Designing an antibody Fv against an HMA domain

This site on an HMA domain-containing protein mixes charged and polar side chains with small hydrophobic patches, spread over helices and loops. An antibody must cover the greasy spots while finding partners for the polar groups it shields from water. All structures and binding outcomes here come from a predictive model, and none has been measured.

Target: MNVALKIEGLSCGHCVKAVENILGDLEGVKQYTVNLPDKATVEFDENTINIEQIKQSINDSEIYKAL

Starting Fv: VH: QVQLVQSGAEVKKPGSSVKVSCKASGGTFDVFEFGWVRQAPGQGLEWVGSVIPIHDKANYARKFQGRVTITADKSSNIAYMELTSLRFEDTAVYYCARSIEIEEGGRPFELLGAFDVWGQGTTVTVSS VL: QSALTQPPSASGSPGQSVTISCTGTYNNPKGLRHVSWYQQHAGKVPKLMIFEVNKRPSGVPDRFSGSKSGNTASLTVSGLQAEDEADYYCSSFTYSKMILVFGGGTKLTVL

Heavy- and light-chain positions carry the prefixes H: and L:, and unprefixed residues belong to the target. Numbering runs sequentially along each chain. Each mutant is built on the baseline, the best design so far, and is dropped unless it becomes the new baseline.

1. What does L:R33K/L:Y95W do to the starting design? The calculation strongly disfavors it. In CDR-L1, L:Arg33 forms a salt bridge with Asp25, while L:Tyr95 in CDR-L3 lies against Ala18, Asn21 and Ile22 and hydrogen-bonds to Asn21. The mutant cannot be placed reliably. Tryptophan is bulkier and lacks the hydroxyl, but this pair alone cannot show which mutation is responsible.

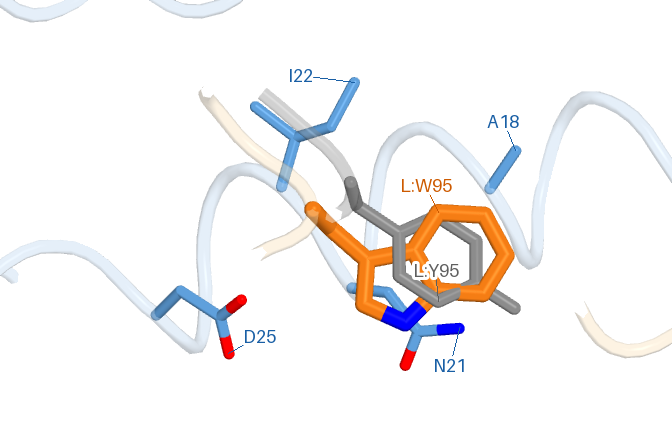
L:Y95W beside Ala18, Asn21, Ile22 and Asp25, with the old side chain gray, the new one orange and target residues blue. Here and below, any dashes link polar atoms that lie close in one sampled model; a bond that most other predictions lack is treated as absent in the text.

2. How does H:F109L/H:E110A in CDR-H3 fare? It is favored and becomes the baseline. H:Phe109 rests on Lys17, whereas leucine also reaches Gly13 and His14. H:Glu110 only grazes His14, but alanine hydrogen-bonds to it through the backbone. The smaller side chains may let the loop settle against the helix, although H:Glu104 now sits near the like-charged Glu20.

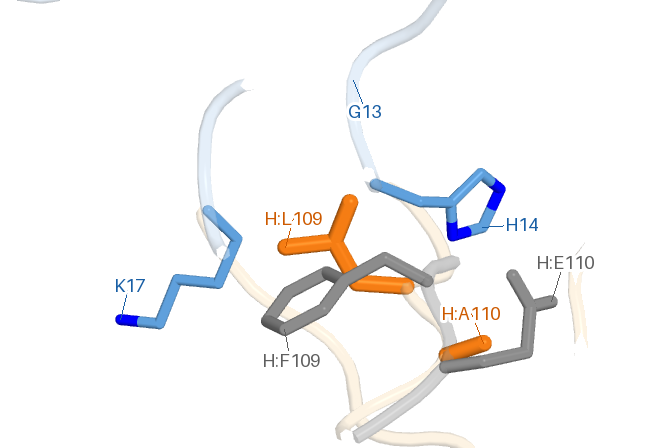
H:F109L/H:E110A with Gly13, His14 and Lys17.

3. What about H:P108L, in the same loop? The calculation has no preference. Proline and leucine both merely brush His14, so the extra hydrophobic surface apparently finds little to cover.

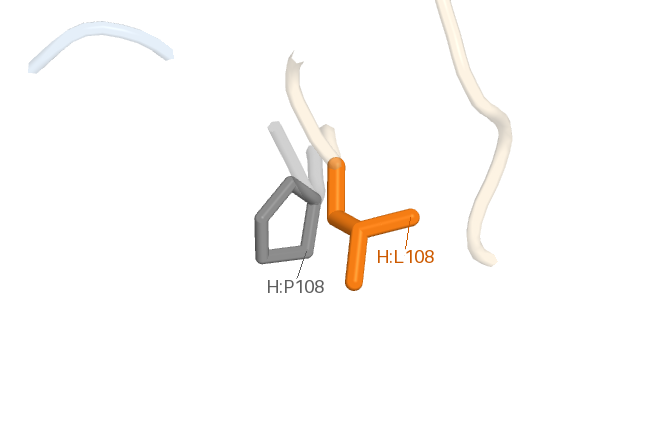
H:P108L, with no target residue close enough to be drawn.

4. What follows from H:V31Y in CDR-H1? The prediction is essentially unchanged. H:Val31 contacts His14, and tyrosine keeps that contact while extending to Cys12. There seems to be room for a ring, but no clear reward for it.

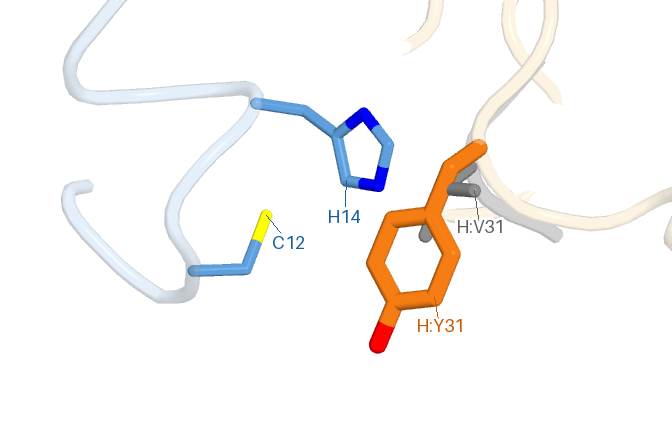
H:V31Y with Cys12 and His14.

5. How does H:V31H/L:Y95N compare? It is heavily disfavored, and the model finds no dependable binding arrangement. The baseline has H:Val31 against His14 and L:Tyr95 across Ala18, Asn21 and Ile22. Asparagine can hydrogen-bond but cannot cover the same surface. Since H:31 tolerates a ring and mutant 1 also replaces L:Tyr95, suspicion falls on losing the tyrosine.

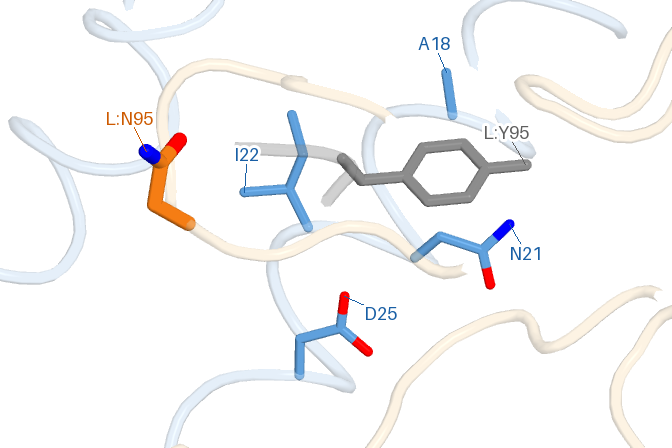
L:Y95N laid onto the earlier design's pose, with Ala18, Asn21, Ile22 and Asp25.

6. What happens with H:H55V/L:K30G? The calculation goes firmly against it. Valine preserves the contact that H:His55 in CDR-H2 makes with Ile63. Glycine, however, loses the hydrogen bonds from L:Lys30 to the backbone of Gly24 and Leu26, and keeps no stable contact. Lysine's amine suits exposed carbonyls at a helix end, so its removal is a plausible cause. New contacts with Ser61 and Tyr64 do not compensate.

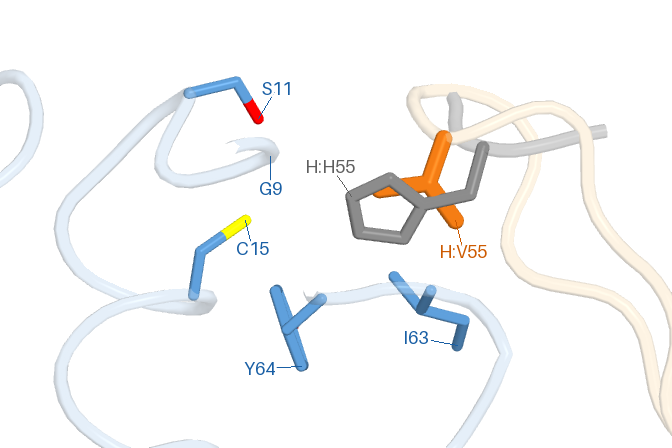
H:H55V with Gly9, Ser11, Cys15, Ile63 and Tyr64.

7. Where does H:V31I/L:S96T land? It is disfavored. Isoleucine meets His14 as valine does. L:Ser96 touches Ser57 and shares a backbone hydrogen bond with Ser61, while threonine contacts Ile22 instead. Its branched side chain may shift the fit, since H:Ala110 also loses its bond to His14.

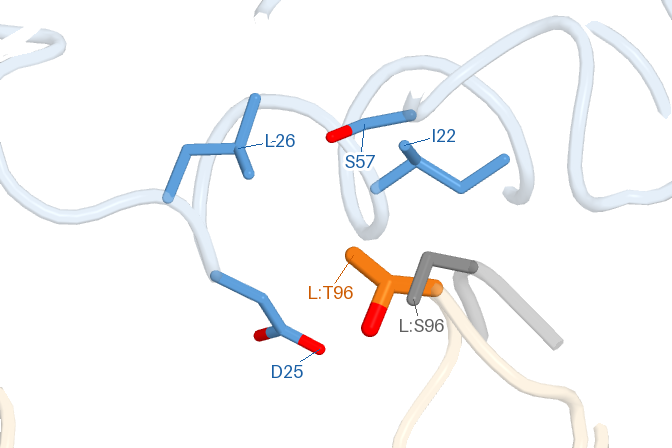
L:S96T with Ile22, Asp25, Leu26 and Ser57.

8. And H:L109P/L:S96T? This pair is disfavored by a wide margin. Proline retains His14 but gives up leucine's contacts with Gly13 and Lys17, and H:Glu104 no longer lies against Lys17. Threonine again leaves Ser57 and Ser61, this time for Leu26. The poorer result than mutant 7 suggests that proline adds a cost of its own.

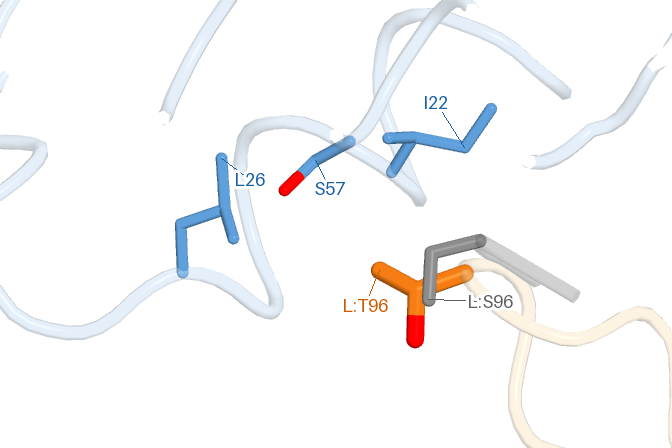
L:S96T with Ile22, Leu26 and Ser57.

9. What comes of H:I52L/L:R33K? The calculation favors it, making it the baseline. Either residue at H:52 only skims Ile63. L:Lys33 stays against Asp25, exchanging arginine's salt bridge for a hydrogen bond to the backbone. These contacts do not clearly explain the gain, but lysine is evidently acceptable here, which further implicates L:Y95W in mutant 1.

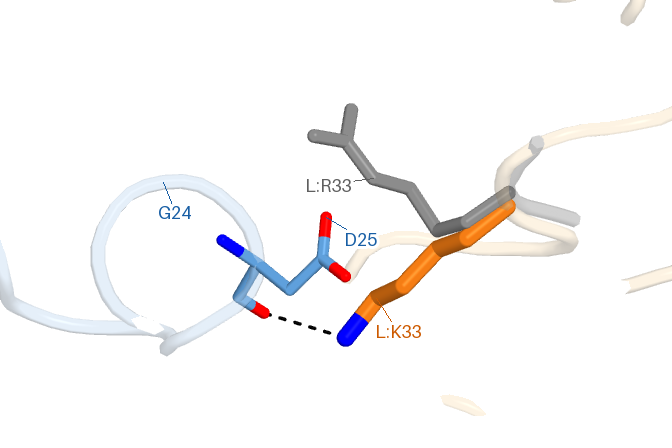
L:R33K with Gly24 and Asp25.

10. What is the effect of L:H34Y in CDR-L1? It is sharply disfavored. L:His34 sits against Asn21 and Asp25 and hydrogen-bonds to Asp25. Tyrosine touches both but bonds to Asn21 instead, while L:Lys33 switches its backbone partner from Asp25 to Gly24. The longer ring probably disrupts the polar network around Asp25, and its new bonds are no substitute.

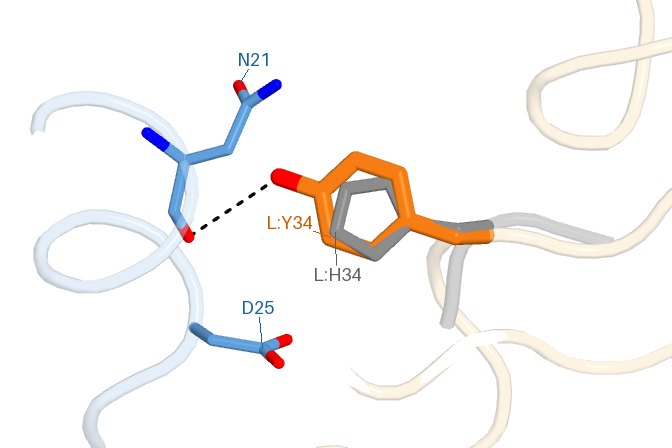
L:H34Y with Asn21 and Asp25.

11. How is L:K30S/L:H34T judged? The calculation puts it far below the baseline. Serine bonds to the Asp25 backbone but loses lysine's bonds to Gly24 and Leu26 and its contact with Glu27. Threonine scarcely reaches Asp25, forfeiting histidine's hydrogen bond and its contact with Asn21. Both replacements look too short, though their costs cannot be separated.

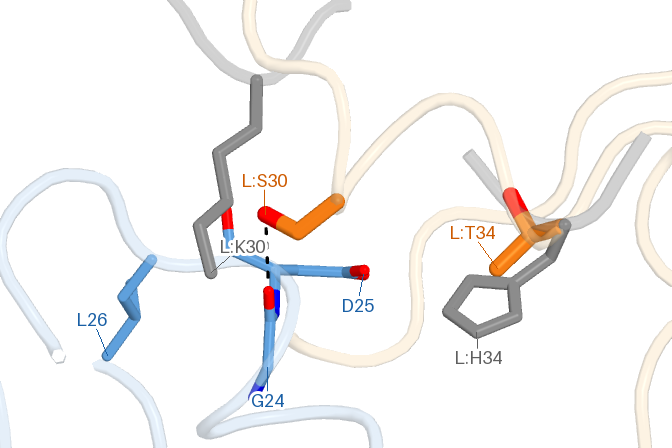
L:K30S/L:H34T with Gly24, Asp25 and Leu26, the old binder laid onto the new pose.

12. What does H:V31L/H:L111P bring? It is strongly disfavored. Leucine at H:31 maintains the His14 contact. H:Leu111 in CDR-H3 leans on Lys17, whereas proline has no lasting contact with the target. Leucine can cover the hydrocarbon stem of a lysine, so losing that cover, or constraining the loop, may explain the drop.

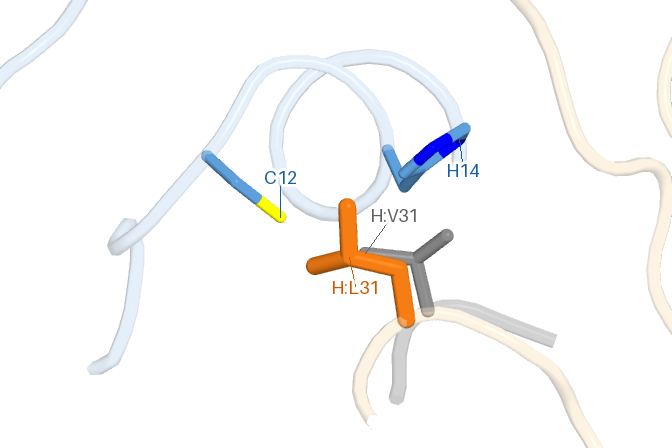
H:V31L with Cys12 and His14.

13. How does H:L109F/L:S96K turn out? The calculation weighs heavily against it. Phenylalanine touches Gly13 and His14, but both it and H:Leu111 lose Lys17. Lysine at L:96 trades Ser57 and Ser61 for Asp60, and neighboring L:Lys97 loses its salt bridge to that aspartate. Added bulk may unseat either loop.

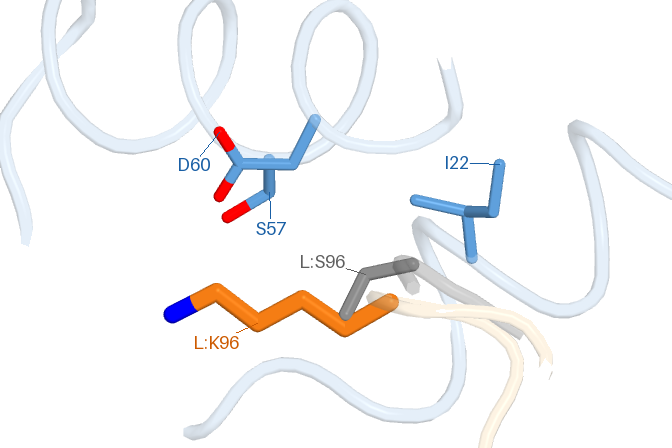
L:S96K with Ile22, Ser57 and Asp60.

14. What results from H:L109N/H:L112I? It is disfavored by a large amount. Either residue at H:112 makes only glancing contact with Ala18. Asparagine at H:109 hardly meets Gly13 and His14 and misses Lys17, which H:Leu111 also releases. A polar amide seems a poor replacement for leucine's hydrophobic surface, although the mutations are not tested separately.

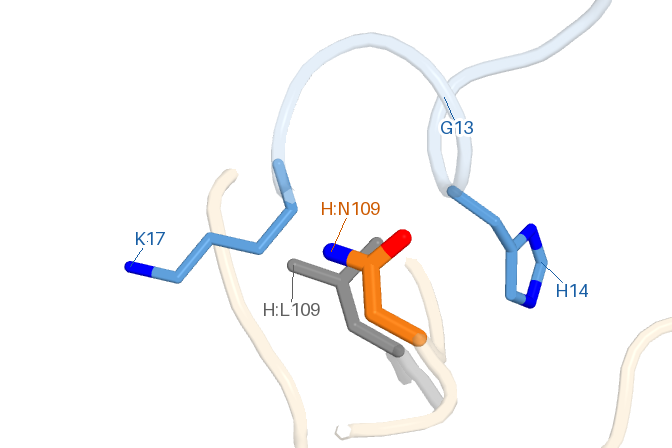
H:L109N with Gly13, His14 and Lys17.

15. What does L:S96P do? It is favored by the calculation and becomes the baseline. Proline keeps serine's contact with Ser57 and also nestles against Ile22, Asp60 and Ser61, while L:Met98 gains Ile63. The backbone hydrogen bond to Ser61 and the L:Lys97 salt bridge both disappear, so neither appears essential. A compact, rigid ring may fill this recess better than serine, threonine or lysine.

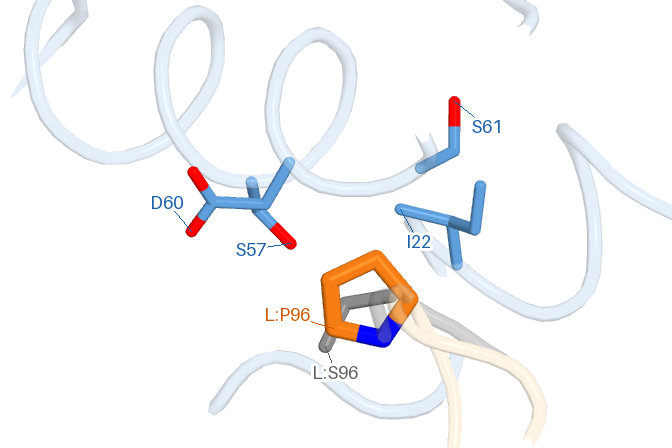
L:S96P with Ile22, Ser57, Asp60 and Ser61.

The best design is mutant 15, which carries H:I52L/H:F109L/H:E110A/L:R33K/L:S96P. The calculation strongly favors it over the start and models its interface with confidence.

Final Fv: VH: QVQLVQSGAEVKKPGSSVKVSCKASGGTFDVFEFGWVRQAPGQGLEWVGSVLPIHDKANYARKFQGRVTITADKSSNIAYMELTSLRFEDTAVYYCARSIEIEEGGRPLALLGAFDVWGQGTTVTVSS VL: QSALTQPPSASGSPGQSVTISCTGTYNNPKGLKHVSWYQQHAGKVPKLMIFEVNKRPSGVPDRFSGSKSGNTASLTVSGLQAEDEADYYCSSFTYPKMILVFGGGTKLTVL

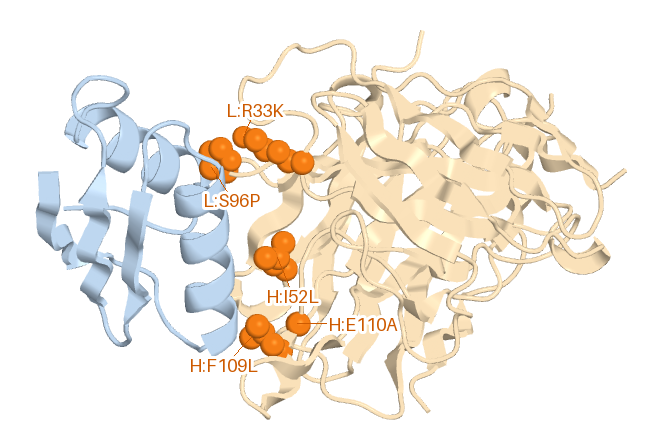
The final complex, with the target pale blue, the binder pale orange and side chains that differ from the start as orange spheres.

What does this target want from a binder? The predictions favor close hydrophobic coverage of its helices: leucine at H:109 and H:111 near Lys17, alanine at H:110 by His14, tyrosine at L:95 over Ala18, Asn21 and Ile22, and proline at L:96 between Ile22 and Ser61. Around Gly24 to Leu26, they favor hydrogen-bond donors of the right length, namely lysine at L:30 and histidine at L:34, with lysine also suitable at L:33. Several of these preferences rest on paired mutations, and only L:34 and L:96 show an effect when changed alone.

The modelled interface also uses salt bridges from H:Glu104 to Lys17 and H:Lys57 to Glu62, and contacts from H:His55 to Ile63 and Tyr64, none tested in isolation. H:31 and H:108 show little preference in their single mutants. The predictions argue against replacing L:Tyr95, shortening L:Lys30, resizing L:His34, placing threonine or lysine at L:96, or exchanging the leucines near Lys17 for proline or, at H:109, a polar or aromatic residue.